# An antibody Fv against ribosome-binding factor A

Our target was ribosome-binding factor A from the Patescibacteria group, a member of a family that helps the small ribosomal subunit mature. The site was mostly helical and rich in charged side chains, with a short loop and a little of a strand alongside.

Here is the target: MKGDRLIKLNKELQKAFGAFVERESNKESLITVTRCDISPDLKNVIVFISVFPEDKEDSVIKFLERRKWDAREYIKSRITTRVIPFVDFQIDYGDKNRRHIDSLLKKENL

And here is the antibody we started from: VH: EVQLVESGGGLVKPGGSLKLSCTASGFTFSISEMSWVRQTPEKRLEWVAFINDNGRLKYYPDTVKGRFTISRDNAENTLYLQMSSLKSEDTAIYYCARFPPPSEYYWGLGTTLTVSS VL: DIQMTQSPSSLSASLGGRVTITCKASQDVRNKLAWYQHKPGKGPRLLIHYASKLAPGIPSRFSGSGSGRDYSFSISNLEPEDVATYYCLQFYGDESFGAGTKLELK

Computed backbone of the complex, before any changes:
Amino acid sequence: MKGDRLIKLNKELQKAFGAFVERESNKESLITVTRCDISPDLKNVIVFISVFPEDKEDSVIKFLERRKWDAREYIKSRITTRVIPFVDFQIDYGDKNRRHIDSLLKKENL
Amino acid sequence: EVQLVESGGGLVKPGGSLKLSCTASGFTFSISEMSWVRQTPEKRLEWVAFINDNGRLKYYPDTVKGRFTISRDNAENTLYLQMSSLKSEDTAIYYCARFPPPSEYYWGLGTTLTVSS
Amino acid sequence: DIQMTQSPSSLSASLGGRVTITCKASQDVRNKLAWYQHKPGKGPRLLIHYASKLAPGIPSRFSGSGSGRDYSFSISNLEPEDVATYYCLQFYGDESFGAGTKLELK
Repeated sequence: MKGDRLIKLNKELQKAFGAFVERESNKESLITVTRCDISPDLKNVIVFISVFPEDKEDSVIKFLERRKWDAREYIKSRITTRVIPFVDFQIDYGDKNRRHIDSLLKKENL
Repeated sequence: EVQLVESGGGLVKPGGSLKLSCTASGFTFSISEMSWVRQTPEKRLEWVAFINDNGRLKYYPDTVKGRFTISRDNAENTLYLQMSSLKSEDTAIYYCARFPPPSEYYWGLGTTLTVSS
Repeated sequence: DIQMTQSPSSLSASLGGRVTITCKASQDVRNKLAWYQHKPGKGPRLLIHYASKLAPGIPSRFSGSGSGRDYSFSISNLEPEDVATYYCLQFYGDESFGAGTKLELK
């Protein structure tokens, strides 16, 4: 699949998984789907999430891990691709990794 | 056809250890979440362990946490349950179960653990 | 922890009859509920998933209904092969089972 179609599909998936997570949430934490990364063959999608407060990340991953099949069923009616991807939920470490690297650089500059 | 075959059960004294195995066929094991479930002598069913497809995520109820370890070998299509510090309350038939995509639980025939002095 | 209260603990019914088993959850399980048949010497067999969906290969005389905390399971036109113990399972949270219902024929 060409790159522009993958970007568009990832945005469609982000909206669909965002709605799924909102429907399933118990309101004890804020779960946000920050981006999706679908494979070019469309067989797999990584759904990146952020969780507030951060100490709830493990419980949210546990919650979502048990709902991978439900999430996949949910998106079947919301995307038009012939192949429905298998779903993997992961914490979006982009911001967290940057903060960790910044902390390490501060220690070394001392 | 889906098949799950448990093995490794037996008689163990309290405080002992035992490792159960479950071999899988008829489905793609490496993309399946797996669980162990036990049936007590009182015929109650209790979940005792969960593992995700790549083995990175493992969950247990408090009754066995710290004593039981679930693991998998995706190359050999095999699920394991390492049990230690066994108690009489752990006496049960242990079932290997697939938490299914698409939406089916498949269960083995079970293997029996007896913890007795 | 989500607790499942299954009723009754045992049933006796005639061939060709109908039985109903109920499960009540301690909280809303959002239709993440399954019904299993278990016979001695065999592994449990999935009958109904997501509260009401018939599992593949299961006869339509098995049915499930309910939502929220309250779920029902029925067998119509009872056959001798239906002698078994039946369990509900919630999988909204960490899995938990009802205590079981033993079905016997008169």

Residue numbers run sequentially along each chain and follow no antibody numbering scheme. In the starting model, the heavy chain lay along the target from Ile61 to Trp69 and reached Phe86. The light chain shared much of that stretch and also met the target's Arg23, Glu24 and Asp70.

A script made each design by one swap in the parent sequence, meaning the best design up to that point. Every structure was predicted, and every effect came from comparing computed interfaces, so nothing here was measured.

## The loops around the target's Glu65 and Arg66

Let's begin in CDR-L3 with light-chain Gly93→Leu. The prediction was that, if tested, it would come out behind the parent sequence. The glycine had only grazed the target's Arg66 and Arg67, and with leucine the antibody could not be placed reliably. Perhaps the loop needed glycine's small size or flexibility, though the contacts alone could not tell us.

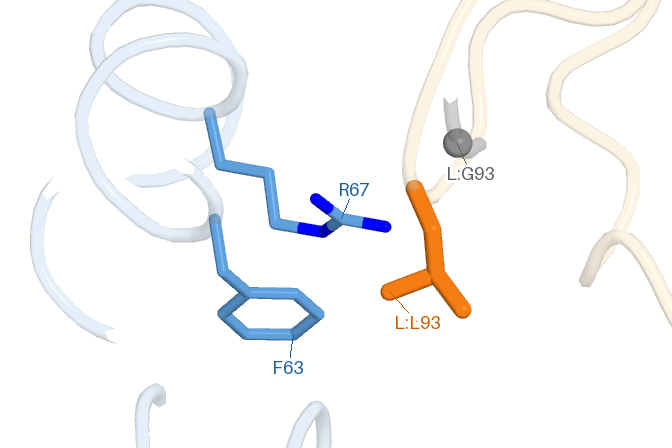
Light-chain Gly93→Leu is laid onto the parent's pose, with the old residue in gray, the new in orange, and the target's Phe63 and Arg67 in blue. The close-ups each come from a single predicted structure, whose polar contacts are dashed; the text counts only contacts that most of the models share.

Over in CDR-H2, the heavy-chain Leu57→Lys design was predicted to be a better binder than the parent sequence. Leucine had rested against the target's Ile61 and Glu65. Lysine kept that packing and added a salt bridge to Glu65 and a hydrogen bond to the backbone of the target's Phe89. Its hydrocarbon stem probably stood in for leucine while its charged tip found polar partners. Elsewhere, light-chain Glu95 settled against the target's Arg66, and heavy-chain Tyr59 lost a hydrogen bond to the target's Lys62 backbone. This swap was carried forward.

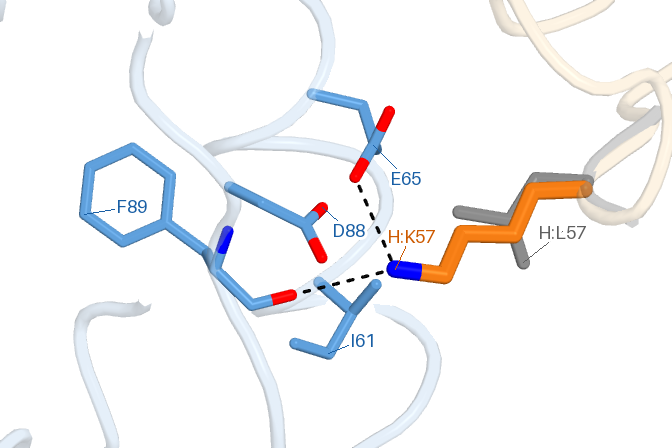
Heavy-chain Leu57→Lys appears with the target's Ile61, Glu65, Asp88 and Phe89.

With heavy-chain Phe99→Gln, in CDR-H3, the design was expected to bind about as well as the parent sequence. Phenylalanine had made no consistent contact with the target, and glutamine merely brushed its Arg66. Heavy-chain Asn52 gained packing against the target's Glu65, while light-chain Glu95 lost its packing against Arg66. That looked like an even trade, and phenylalanine stayed.

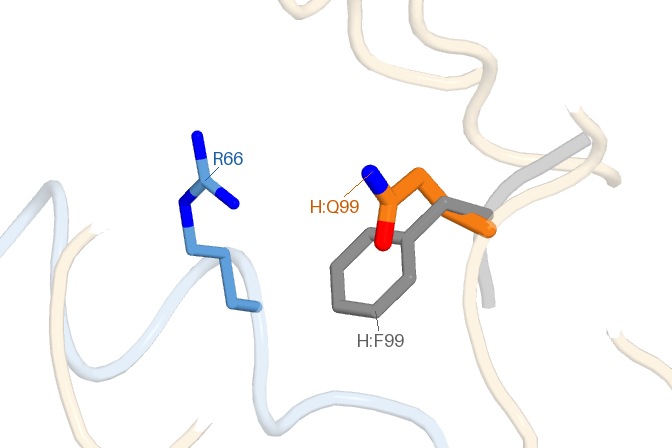
Heavy-chain Phe99→Gln is shown beside the target's Arg66.

Back in CDR-H2 came heavy-chain Tyr59→Asp. Put to a test, it was expected to finish ahead of the parent sequence. Tyrosine had simply leaned on the target's Lys62. Aspartate kept that contact and formed salt bridges with both Lys62 and Arg66, although light-chain Asp94 lost its own bridges to them. So the basic pair changed partners, which suggests that a carboxylate was better placed on the heavy chain. Asp59 joined Lys57 in the parent sequence.

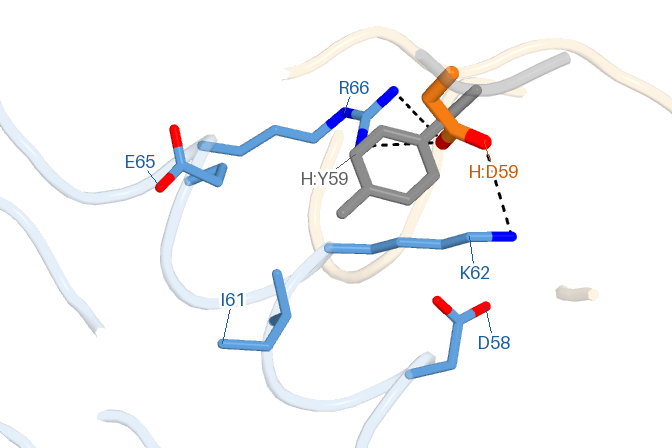
Heavy-chain Tyr59→Asp is drawn with the target's Asp58, Ile61, Lys62, Glu65 and Arg66.

## The light-chain loops and CDR-H2

In CDR-L1, light-chain Lys32→Leu was modelled as a worse binder than the parent sequence. Lysine had formed a salt bridge with the target's Glu24 while lying against the target's similarly charged Arg67. Leucine kept the packing and removed that repulsion, but it gave up the bridge, and light-chain Tyr92 lost its backbone hydrogen bond to Arg67. Apparently those losses outweighed the relief.

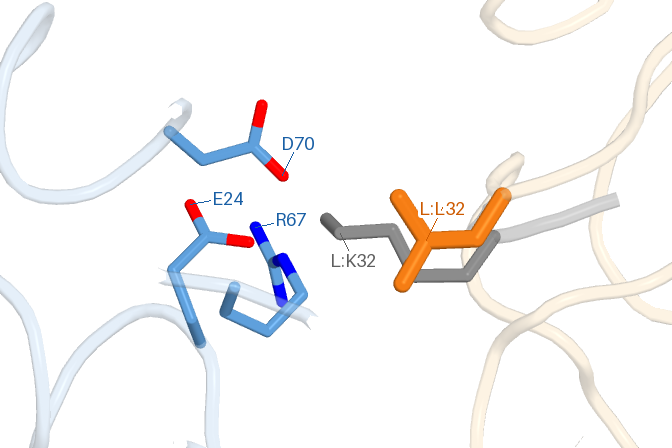
Light-chain Lys32→Leu appears with the target's Glu24, Arg67 and Asp70.

The heavy-chain Phe50→Leu design, in CDR-H2, was predicted to bind far less tightly than the parent sequence. The ring had lain against the target's Glu65 and Arg66, and leucine yielded no dependable model of the complex. Remember that charged residues have hydrocarbon stems. A broad, flat ring may have covered them in a way that a smaller, branched side chain could not.

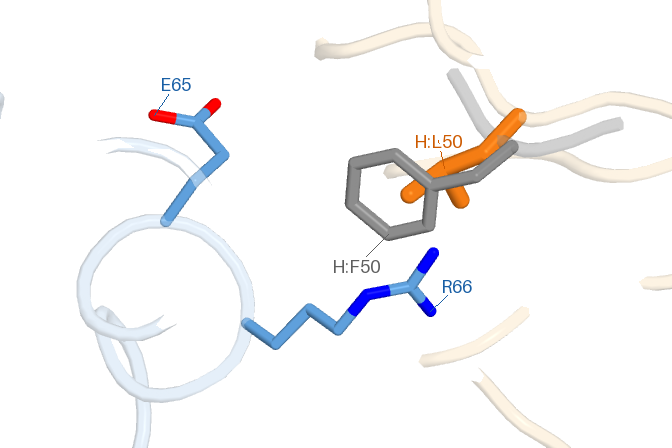
Heavy-chain Phe50→Leu is shown with the target's Glu65 and Arg66.

Now take light-chain Tyr92→Gln, in CDR-L3. If tested, it was expected to fall far behind the parent sequence. Tyrosine had packed against the target's Asn26 and Phe63, hydrogen-bonded to both the side chain and backbone of Asn26, and bonded through its own backbone to the target's Arg67. With glutamine, the antibody's position was uncertain. Glutamine can make hydrogen bonds too, but it presumably lacked the ring's reach and surface.

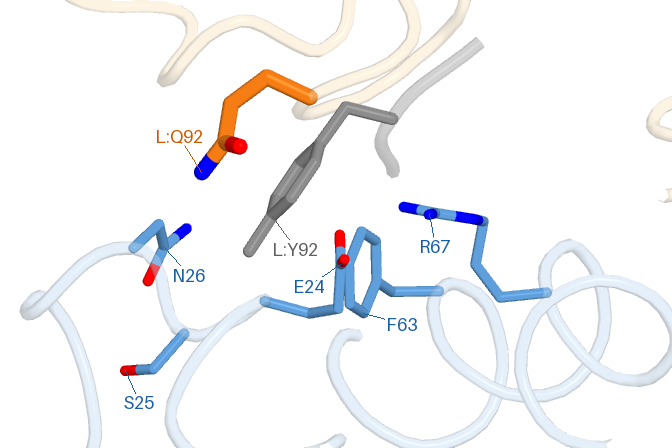
Light-chain Tyr92→Gln is drawn with the target's Glu24, Ser25, Asn26, Phe63 and Arg67.

Returning to CDR-L1, light-chain Lys32→His was computed to be a far worse binder than the parent sequence. No trustworthy pose emerged. Histidine is shorter than lysine and mostly uncharged at neutral pH, so, like leucine, it probably could not replace the salt bridge to the target's Glu24. The contacts did not explain why its setback was the larger one.

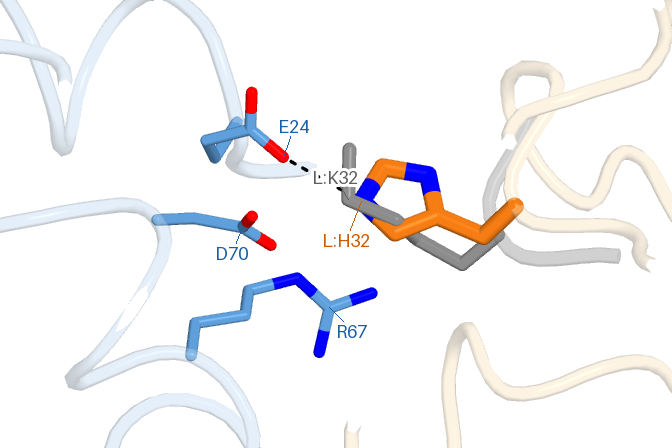
Light-chain Lys32→His appears beside the target's Glu24, Arg67 and Asp70.

In the same loop, the light-chain Asp28→Tyr design was expected to hold the target much less tightly than the parent sequence. Aspartate had nestled against the target's Asn26 and made a backbone hydrogen bond to it, whereas tyrosine found no lasting contact. Notice that a side-chain swap cost a backbone bond. The bulky ring may have shifted how the loop sat.

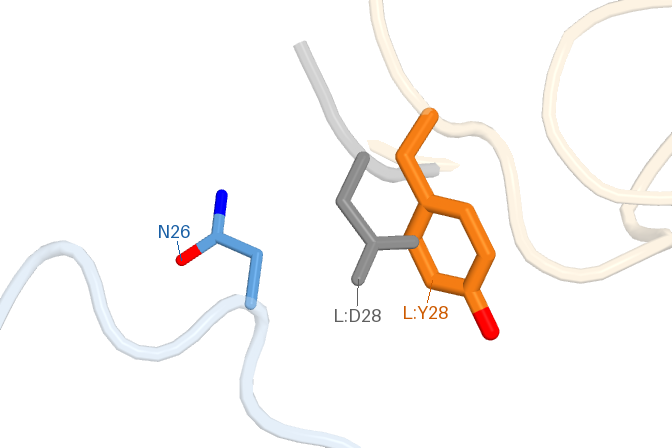
Light-chain Asp28→Tyr is shown with the target's Asn26.

Nearby came light-chain Arg30→His, predicted to trail the parent sequence in a test. Arginine had hydrogen-bonded to the target's backbone at Arg23 and Ser25 and lain along Ser25 and Asn26. Histidine only skimmed the target's Arg23 and Glu24, and light-chain Tyr92 lost its packing against Asn26. Reaching that backbone seemed to require arginine's length and hydrogen-bond donors.

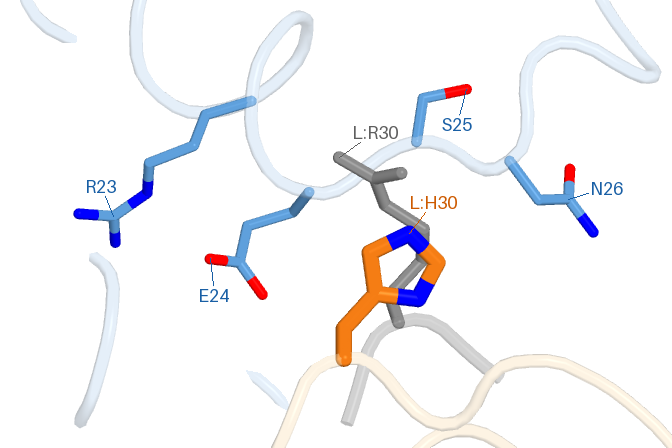
Light-chain Arg30→His is drawn with the target's Arg23, Glu24, Ser25 and Asn26.

In CDR-H2, heavy-chain Asn52→Leu was a poorer predicted binder than the parent sequence. Asparagine had hydrogen-bonded to the target's Glu65, and leucine, though similar in size, could only rest against it. Light-chain Asp94 regained its salt bridge to the target's Arg66, but that apparently did not make up for depriving a carboxylate of a polar partner.

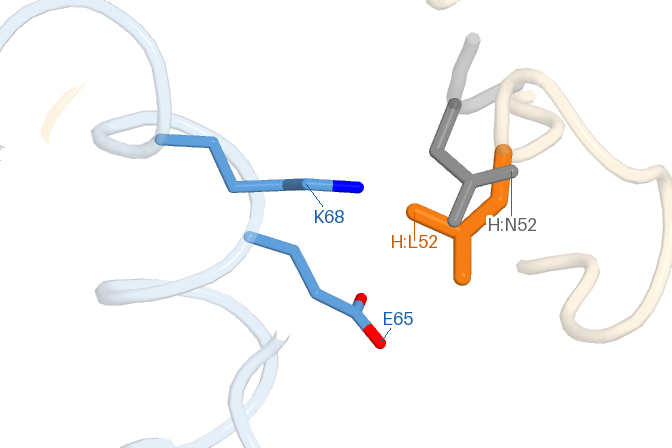
Heavy-chain Asn52→Leu appears with the target's Glu65 and Lys68.

The light-chain Tyr92→Leu design was modelled as binding far more weakly than the parent sequence. Its placement was too uncertain for us to read new contacts. Where glutamine had offered polarity, leucine offered hydrophobic bulk, but it had no side-chain group to bond with the target's Asn26 and no ring to lay against the target's Phe63.

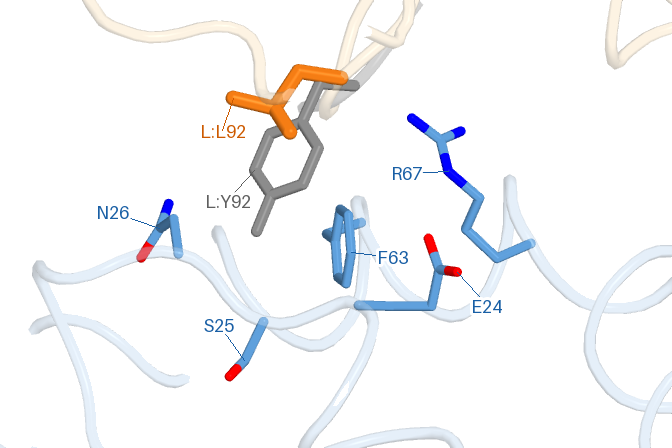
Light-chain Tyr92→Leu is shown among the target's Glu24, Ser25, Asn26, Phe63 and Arg67.

What about light-chain Tyr92→Phe? In a test, it was expected to land far behind the parent sequence. Again the complex had no reliable arrangement, although only a hydroxyl had been removed. All three replacements lacked that group, so we can infer that tyrosine's hydrogen bonds to the target's Asn26 mattered, with the ring probably holding the hydroxyl in place.

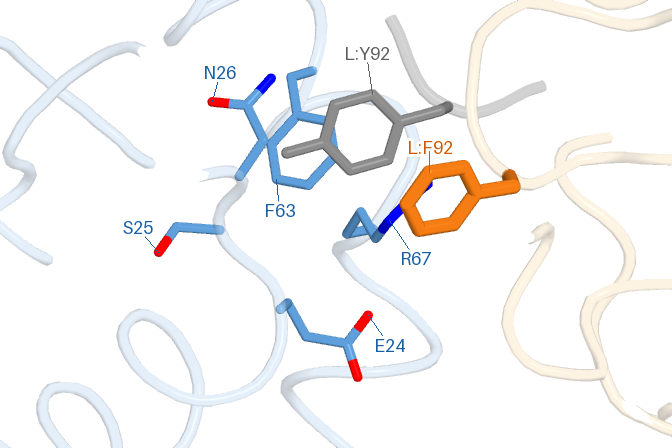
Light-chain Tyr92→Phe is drawn beside the target's Glu24, Ser25, Asn26, Phe63 and Arg67.

## The heavy chain along the target's Glu65 to Trp69

Heavy-chain Asp53→Thr, in CDR-H2, was predicted to be a much worse binder than the parent sequence. Aspartate had formed a salt bridge with the target's Lys68, and the threonine design could not be positioned with confidence. Losing the negative charge was the likeliest cause, although threonine's branching might also have disturbed the loop.

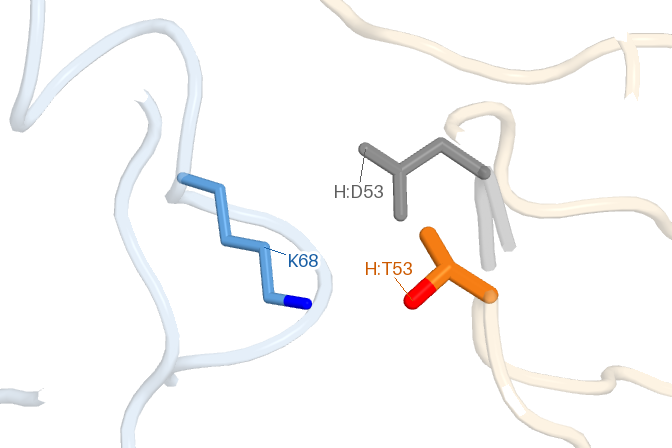
Heavy-chain Asp53→Thr appears with the target's Lys68.

The heavy-chain Phe50→Arg design was expected to bind far less tightly than the parent sequence. It gave no convincing pose. Arginine could in principle have paired with the target's Glu65, but it also brought a positive charge toward the target's Arg66. Since neutral leucine had fared badly too, the simplest shared explanation was the loss of the ring that lay against both residues.

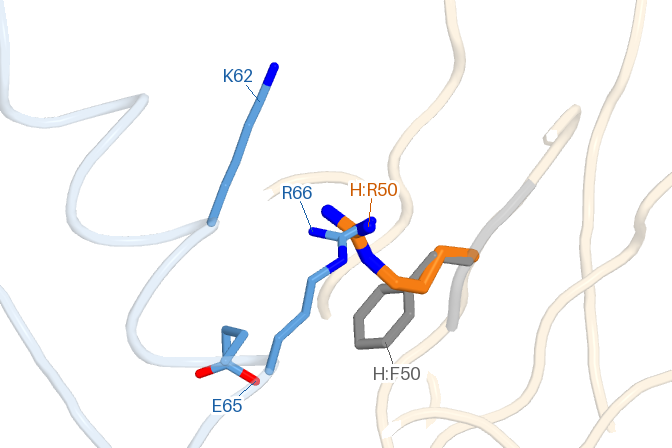
Heavy-chain Phe50→Arg is laid onto the parent's pose, with the target's Lys62, Glu65 and Arg66.

In CDR-H3 came heavy-chain Pro100→Tyr. The prediction was that, if tested, it would come out ahead of the parent sequence. Proline had scarcely reached the target's Trp69, whereas tyrosine packed against its Arg66. Heavy-chain Glu33 gained a salt bridge to the target's Lys68, while also drawing near the like-charged Glu65. Heavy-chain Phe99 lost the packing it had by then acquired against Arg66, and light-chain Tyr50 lost its packing against the target's Asp70. The benefit may have come from the new ring, from freeing the loop of a proline, or from both. The swap was kept.

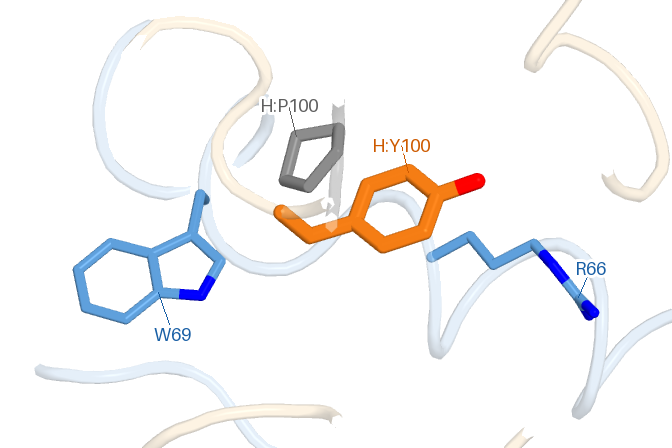
Heavy-chain Pro100→Tyr is shown with the target's Arg66 and Trp69.

## The whole interface

The best design overall carried heavy-chain Leu57→Lys, Tyr59→Asp and Pro100→Tyr, with the light chain unchanged. It was predicted to be a far better binder than the starting antibody, although confidence in its modelled interface was only moderate.

Here is its sequence: VH: EVQLVESGGGLVKPGGSLKLSCTASGFTFSISEMSWVRQTPEKRLEWVAFINDNGRKKDYPDTVKGRFTISRDNAENTLYLQMSSLKSEDTAIYYCARFYPPSEYYWGLGTTLTVSS VL: DIQMTQSPSSLSASLGGRVTITCKASQDVRNKLAWYQHKPGKGPRLLIHYASKLAPGIPSRFSGSGSGRDYSFSISNLEPEDVATYYCLQFYGDESFGAGTKLELK

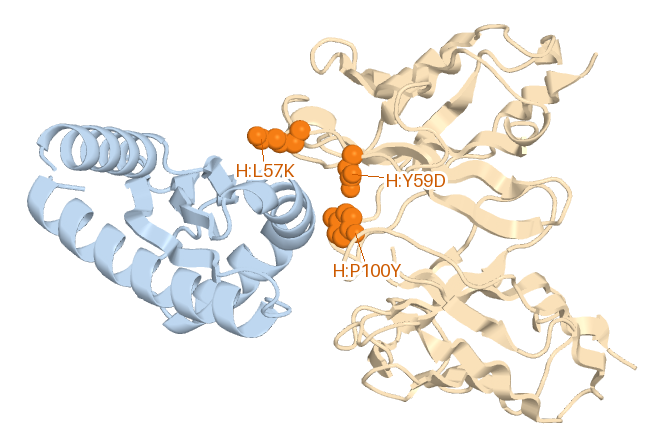
The whole final complex shows the target in pale blue, the antibody in pale orange, and the side chains that differ from the start as orange spheres.

So what did this target want from a binder? On the heavy chain, the predictions favored matching the target's charges: Asp59 for its Lys62 and Arg66, and Asp53 for its Lys68. Beside the target's Glu65, they favored a hydrogen-bonding side chain, heavy-chain Asn52, and a long basic one, heavy-chain Lys57. That lysine retained only its packing in the final model, so we should not lean too hard on its salt bridge. They also favored aromatic rings, heavy-chain Phe50 and Tyr100, against the target's Arg66. Heavy-chain Ile31 and Pro101 covered the target's Trp69, but neither was varied.

On the light chain, the predictions favored keeping the polar network around the target's Arg23 to Asn26. That meant Asp28 against the loop, Arg30 reaching the backbone, Lys32 pairing with the target's Glu24 and Asp70, and Tyr92 complete with its hydroxyl.

As for what to avoid, the predictions went against trading those salt bridges and hydrogen bonds for hydrophobic or shorter neutral side chains, removing the ring of heavy-chain Phe50, and putting a bulky leucine in place of light-chain Gly93. On this highly charged surface, they favored well-placed polar partners, with aromatic rings lying against the target's long side chains.